Target, endonuclease YncB (thermonuclease family) from Stella: MTPHRSRPWLHAALCILALVSGACTQMDGGTPVATAPAAAPAPPPPPADQVNGRATVLEGDVLEIEGQRVRLQAVDAPDAKTAQGKRALIELKRIIGREPVRCDLVELEPPAPKGRQGWIGRCVAGGVDIAQELVRRGWARALQRYGDSYVIEEASARAAGRGMWPKPPPAKPATRQRQTG

Starting minibinder: MPGLSKEEREKFSPEELEAIDKLANILVEMIKENAGLPDKAERALIELLKIGLHQFAEEVKKKGLSKEEREKLAQQYKSALKKIFEEYLKNN

This is the structural model for those sequences.
């Protein structure tokens, strides 16, 4: 057994050396607090940067872990009210299987008029990036506003006609086109 | 290993992002050209391409390359990733 991990920390080691020479000093300007009307309840503080435990799947791209609602970052499953959204939910359950789920909590969801505000996170089950696998299986779209996170996986799902994507037309015979020139 | 997140993209200049996006488009075309691979090989290709894109982005950021240098580097990455995957297929 060769536990030869890649050396991604080689770049981190170089960054550590650069940090020794530089100071990360942050100046927080104090803001005078004017008396304000009572605001809407603030969301609870993040419980930690991470949650870990048995997940309940709520929608094709939403789960709950240790009481925390977590929406998968950078993906968008079909609407939960549709047949495709229900199939996406089933598929997310299959991806997770019996594995505990660990999520890094990245940011708060935008407030919603109804429902509970939760977190947006990156989640892993059994060593699998579950958003990545959901997109690869064709049950979520890669969100363009999140850059390139899962565009390769979506391209793969589309090319193969997986999940919600239409089946591609049957392959034409090889490009043995006869030149008439 | 995901591709570049929104947060990661914010660390790059518009010119650097142009180079990163050009390579990403090339890699998407490689995926389309390799439709129909067995599941294991497709997963390997996806992971290889994502690793390559991430390494390219980091190298572009660290080296402060000119536009011409970024284009040359992207072509080198394309060629290297293609060769690595072809070798994977020969051995699997």

The site centers on the target's Tyr146 to Tyr150 loop and the helices bearing Arg136 and Ile152. All structures and outcomes here are computed, not measured. Each mutant alters the binder of the incumbent, the best design so far, initially the starting one.

## Mutant 1

Which ranks higher, the incumbent or Lys6 to Glu with Glu42 to Arg?

Prediction: The incumbent, with far stronger modelled binding. The mutant cannot be placed reliably. Lys6 rests against target Tyr146, while Glu42 forms salt bridges with target Arg136 and Arg162, which would plausibly repel an arginine.

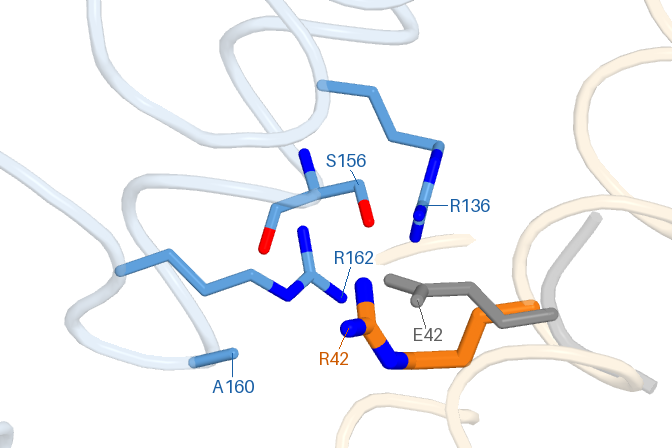
Glu42 to Arg overlaid on the incumbent's pose near target Arg136 and Arg162, with old side chains gray, new orange and target residues blue. Here and below, any dashes link polar atoms that lie close in one sampled model; a bond that most other predictions lack is treated as absent in the text.

## Mutant 2

True or false: Val28 to Phe, Ile31 to Trp, Asp39 to Tyr and Glu47 to Leu strengthen predicted binding.

Prediction: False; it weakens greatly, and no dependable pose emerges. Val28 and Ile31 sit against target Ala155, where large rings may not fit. The substitutions also remove Asp39's salt bridge to target Arg136 and Glu47's hydrogen bond to target Gln132.

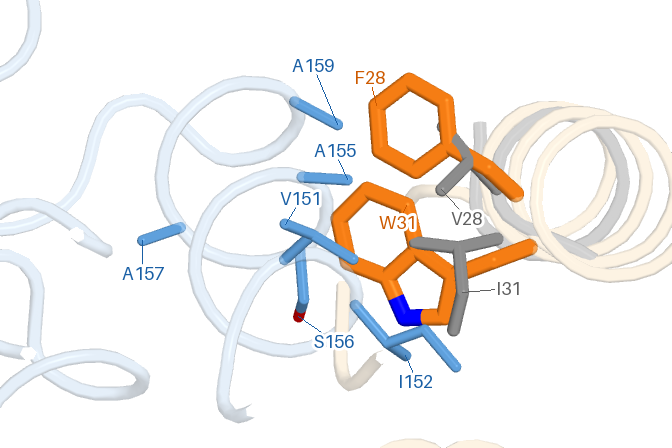
Ile31 to Trp and Val28 to Phe overlaid near target Ile152, Ala155 and Ser156.

## Mutant 3

Does Lys50 to Arg with Lys62 to Thr retain less predicted affinity?

Prediction: Yes, far less, with no trustworthy placement. Lys50 pairs with target Glu153 and hydrogen-bonds to the target's Ser149 backbone, whereas Lys62 has no lasting contact. Arginine keeps the charge, so its broader tip may be the difficulty.

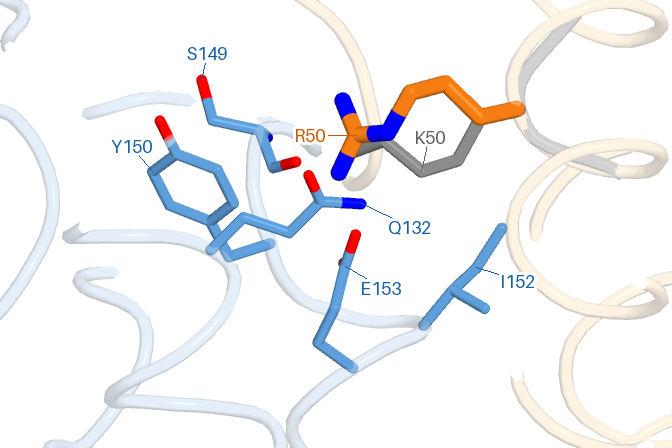
Lys50 to Arg overlaid near target Ser149 and Glu153.

## Mutant 4

Are Arg9 to Asn and Glu42 to Leu likely to make the binder stickier?

Prediction: No, likely much less sticky, and the pose is unresolved. Both remove salt bridges, Arg9's to target Asp148 and Glu42's to target Arg136 and Arg162. Leucine offers those arginines no polar partner.

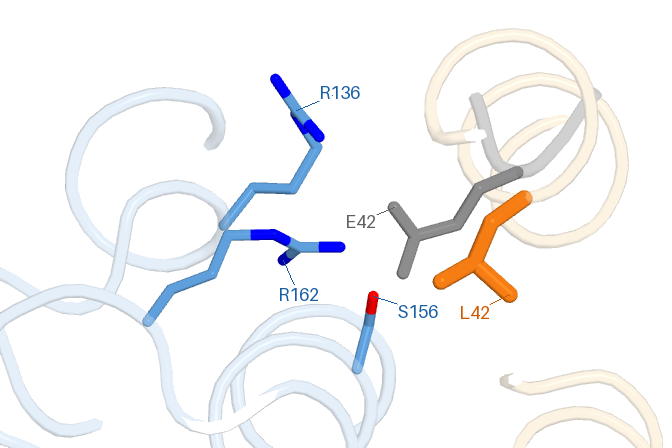
Glu42 to Leu overlaid near target Arg136, Ser156 and Arg162.

## Mutant 5

Does Pro2 to Leu with Asp21 to Asn show enhanced predicted affinity?

Prediction: No, diminished. Residue 2 moves from target Tyr150 to Val151, and the pose shifts. Binder Gly3 and Leu4 lose their backbone hydrogen bonds to the target loop, which may outweigh removing Asp21's negative charge from beside target Asp148.

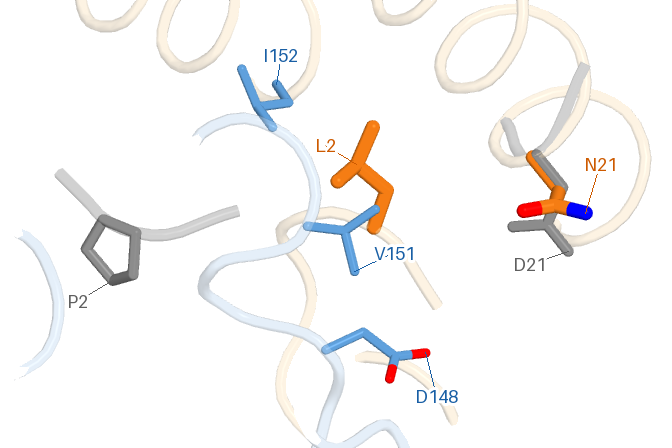
Pro2 to Leu and Asp21 to Asn near target Asp148 and Val151, with the old binder overlaid on the new pose.

## Mutant 6

Rank Glu7 to Asp, Ala24 to Val, Val28 to Leu and Lys50 to Val against the incumbent.

Prediction: The incumbent binds far more strongly in the model, which finds no convincing mutant pose. Valine cannot replace Lys50's salt bridge to target Glu153. Shortening Glu7 near target Arg122, or enlarging residues 24 and 28 beside target Asp148 and Ala155, may also contribute.

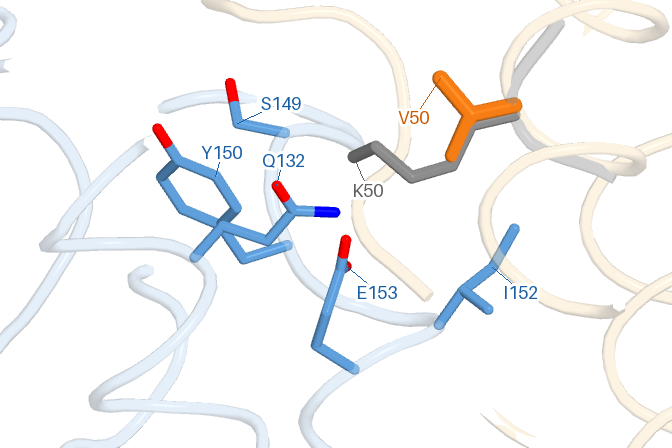
Lys50 to Val overlaid near target Ser149 and Glu153.

## Mutant 7

True or false: Pro2 to His, Gly3 to Arg, Glu42 to Asn and Leu49 to Phe strengthen predicted binding.

Prediction: False; it gets weaker. Asn42 hydrogen-bonds to target Arg136, Ser156 and Arg162, but the pose shifts and Phe49 loses a slight contact with target Ile152. Binder residues 3 and 4 lose backbone bonds to target Ser149, suggesting that the N-terminus accommodates the larger side chains poorly.

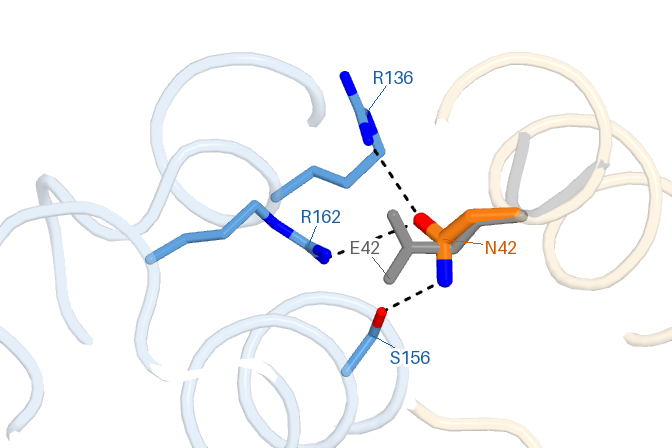
Glu42 to Asn near target Arg136, Ser156 and Arg162, with the old binder overlaid.

## Mutant 8

Does Glu7 to Tyr with Arg43 to Ser retain less predicted affinity?

Prediction: Yes, much less, and its position is uncertain. Glu7 pairs with target Arg122, and Arg43 with target Glu133. Each also lies near like charge, but losing the salt bridges apparently costs more than any relief gained.

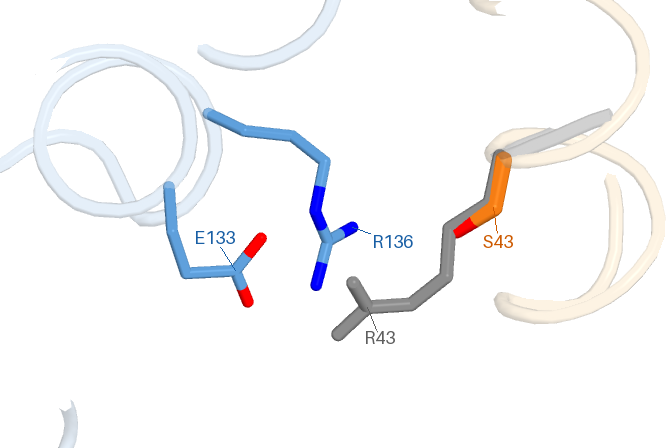
Arg43 to Ser overlaid near target Glu133 and Arg136.

## Mutant 9

Are Glu42 to Trp and Lys50 to Asp likely to make the binder stickier?

Prediction: No, likely far less sticky, with no credible pose. Tryptophan brings bulk where Glu42 pairs with the target's arginines, and aspartate would confront target Glu153 with like charge. Either could be responsible.

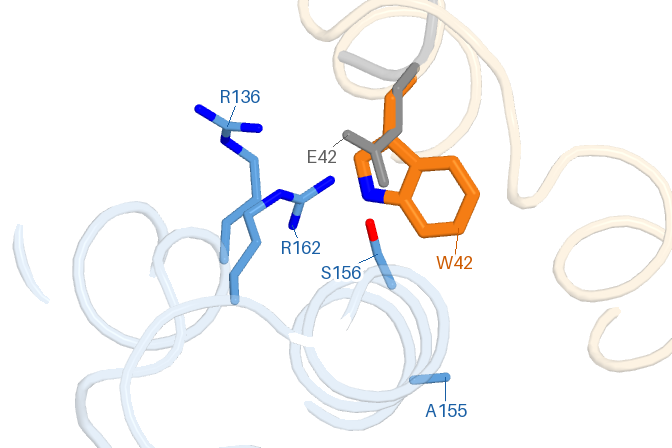
Glu42 to Trp overlaid near target Arg136 and Arg162.

## Mutant 10

Do Asp39 to Asn, Arg43 to Leu, Ile46 to Val and Lys50 to Arg enhance predicted affinity?

Prediction: No, it falls sharply, and placement is unreliable. The salt bridges to target Arg136 and Glu133 lose their binder charges, and Ile46, nestled against target Ile152, shrinks. Arg50 recurs, though again its effect cannot be separated.

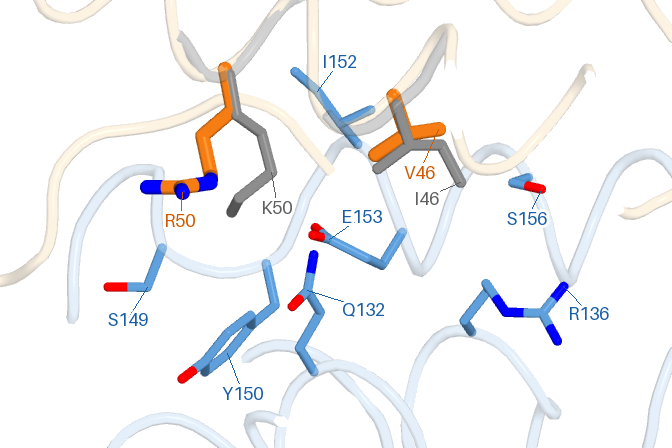
Lys50 to Arg and Ile46 to Val overlaid near target Arg136, Ile152 and Glu153.

## Mutant 11

Which ranks higher, the incumbent or Ala24 to Lys with Lys40 to Glu?

Prediction: The mutant appears far stronger and becomes the incumbent, carrying both substitutions forward. Ala24 only grazes target Asp148, whereas Lys24 lies along it and forms a salt bridge. That probably explains the gain, although residue 40, without steady contact in either form, could act indirectly.

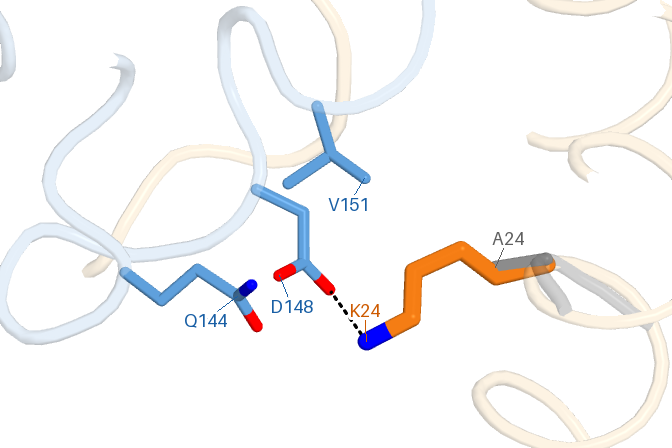
Ala24 to Lys near target Asp148, with the old binder overlaid.

## Mutant 12

True or false: Leu4 to Ala, Leu27 to Met, Ile46 to Met and Glu47 to Pro strengthen predicted binding.

Prediction: False; it weakens greatly. Both methionines still meet target Ile152, but the pose shifts and binder residues 3 and 4 lose their backbone bonds to the target loop. Pro47 drops the hydrogen bond to target Gln132 and may distort its own helix.

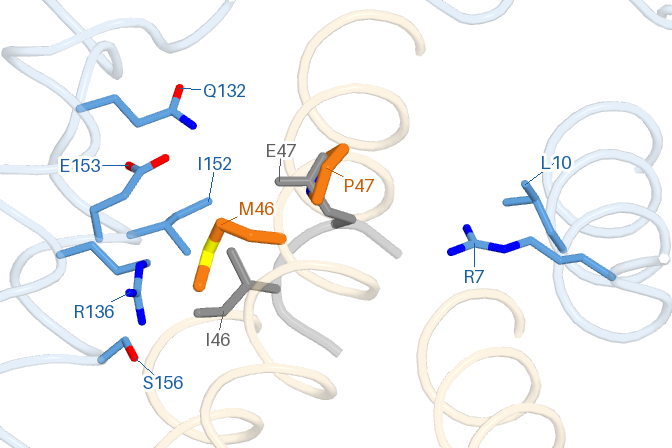
Ile46 to Met and Glu47 to Pro near target Gln132, Ile152 and Glu153.

## Mutant 13

Do Met30 to Phe, Ala44 to Lys, Ile51 to Lys and Ile84 to Ala leave less predicted affinity?

Prediction: No, about the same, so the incumbent stays. Residue 30 makes no steady contact. The others lose their hold on the target helix spanning Trp9 to Leu17 as the pose shifts. Those contacts may be dispensable, or offset by new ones at target Ile152 and Ala159.

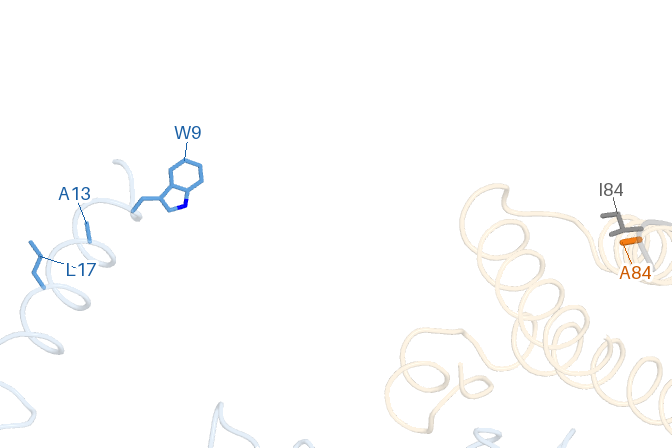
Ile84 to Ala near target Trp9, Ala13 and Leu17.

## Mutant 14

Are Glu7 to Ile and Tyr88 to His likely to make the binder stickier?

Prediction: No, likely unchanged, and neither is kept. In this incumbent Glu7 merely brushes target Gln73, so there seems little to lose. His88 preserves a ring against target Trp9.

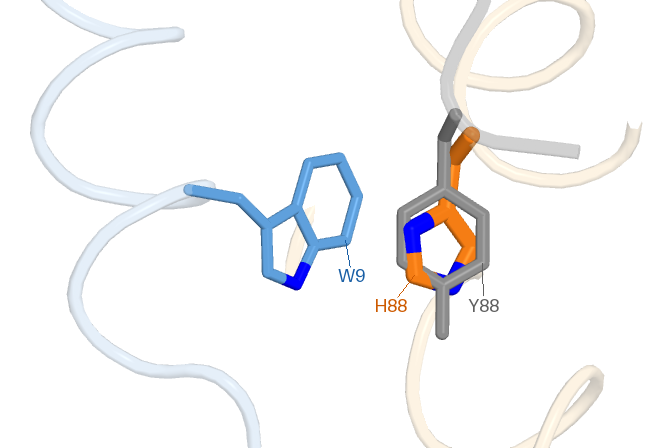
Tyr88 to His beside target Trp9.

## Mutant 15

Does Arg9 to Met with Leu27 to Ala show enhanced predicted affinity?

Prediction: No, comparable; the incumbent stands. Met9 still lies against target Gly147 and Asp148 without the salt bridge, which Lys24 may make less necessary. Ala27 scarcely reaches target Ile152, but binder Leu53 gains contact there.

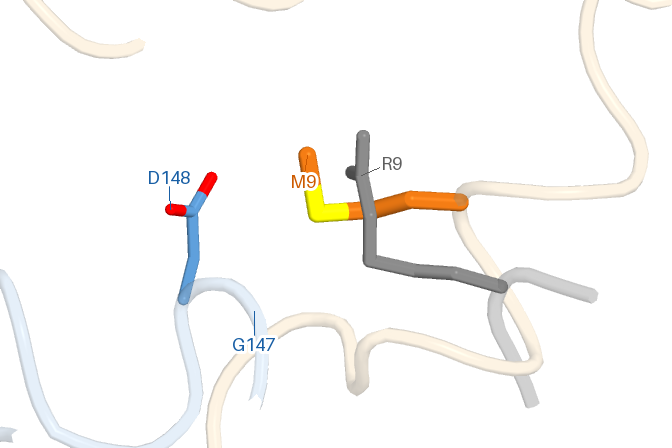
Arg9 to Met beside target Gly147 and Asp148.

## Mutant 16

Rank Leu27 to Thr, Lys32 to Arg, Ile51 to Phe and Glu59 to Gln against the incumbent.

Prediction: They look equivalent, and the incumbent remains. Thr27 loosens contact with target Ile152, and Arg32 stays marginal at target Ala159. Phe51 keeps target Leu10 but loses Leu14, while Gln59 touches target Ser21 without the former hydrogen bond. These positions seem tolerant.

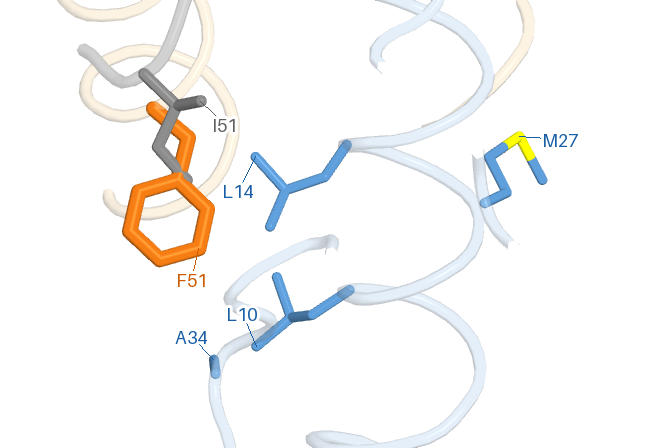
Ile51 to Phe near target Leu10 and Leu14.

## Mutant 17

True or false: Pro2 to Thr and Ile31 to Lys strengthen predicted binding.

Prediction: False; it gets much weaker. Thr2 adds hydrogen bonds to target Ser149 and Glu153. Lys31 hydrogen-bonds to target Ser156, but binder residues 28 and 31 both lose target Ala155. Placing a charge on this nonpolar patch is the likelier cause.

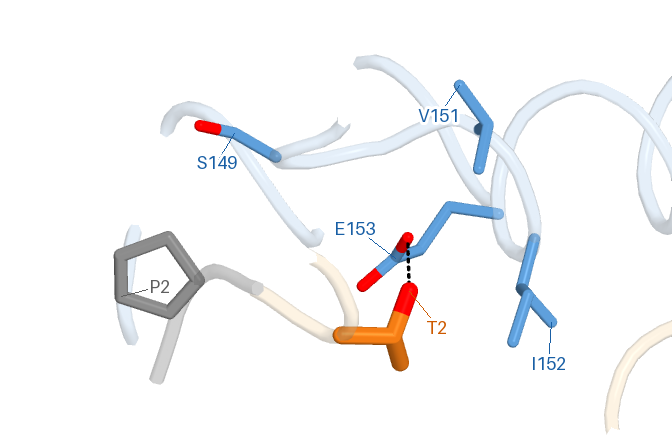
Pro2 to Thr near target Ser149, Ile152 and Glu153, with the old binder overlaid.

## Mutant 18

Do Pro2 to Ser, Met30 to Ile, Gly36 to Asn and Glu42 to Ser leave less predicted affinity?

Prediction: No, more, and all four are kept. Unlike proline, Ser2 has a backbone NH and a hydroxyl, and it hydrogen-bonds to target Ser149 and Glu153. Binder Met1 joins the interface, and Ser42 replaces salt bridges with hydrogen bonds to target Arg136 and Arg162. Residues 30 and 36 make no steady contact, so the N-terminus is a plausible, unproven source of the gain.

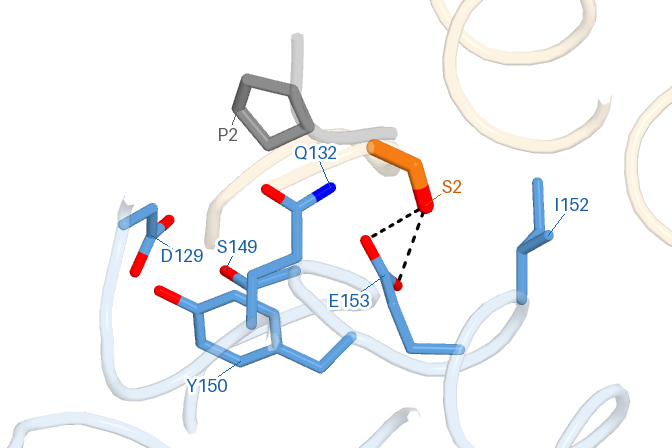
Pro2 to Ser near target Ser149, Ile152 and Glu153.

## The resulting design

Mutant 18, which inherits Lys24 and Glu40, is the overall best, with a confidently modelled interface and predicted binding far stronger than at the start.

Its sequence: MSGLSKEEREKFSPEELEAIDKLKNILVEIIKENANLPDEASRALIELLKIGLHQFAEEVKKKGLSKEEREKLAQQYKSALKKIFEEYLKNN

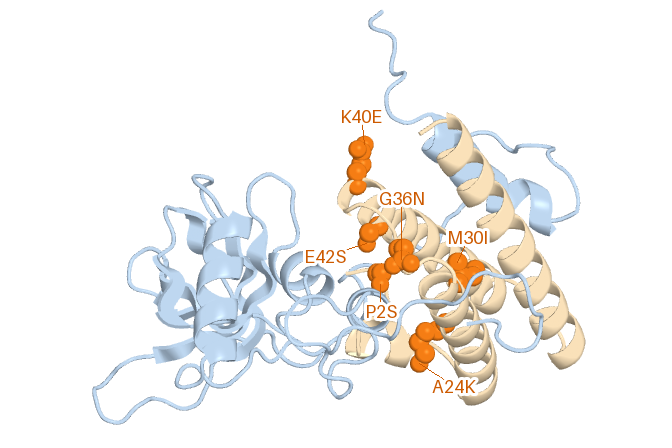
The final complex, target pale blue and binder pale orange, with side chains that differ from the start as orange spheres.

## What the target wants

The predictions favor a binder N-terminus whose backbone bonds to target Asp148 and Ser149, with a small polar residue 2 reaching target Glu153 and with Gly3 and Leu4 retained. They favor lysine at binder position 24 against target Asp148, and aliphatic side chains at 28, 31 and 46 along the target's Ile152 helix. Target Arg136 and Arg162 suit an acid at binder position 39 and serine or glutamate at 42, while binder Arg43 pairs with target Glu133. Binder positions 27, 51, 84 and 88 appear more forgiving.

Because substitutions always come in groups, the cautions are inferences. The predictions discourage bulk at binder positions 2 and 3, large rings or charge at 31, nonpolar or positive side chains at 42, and proline at 47. Every mutant replacing Lys50 also fares poorly, although that residue is not among the final design's contacts.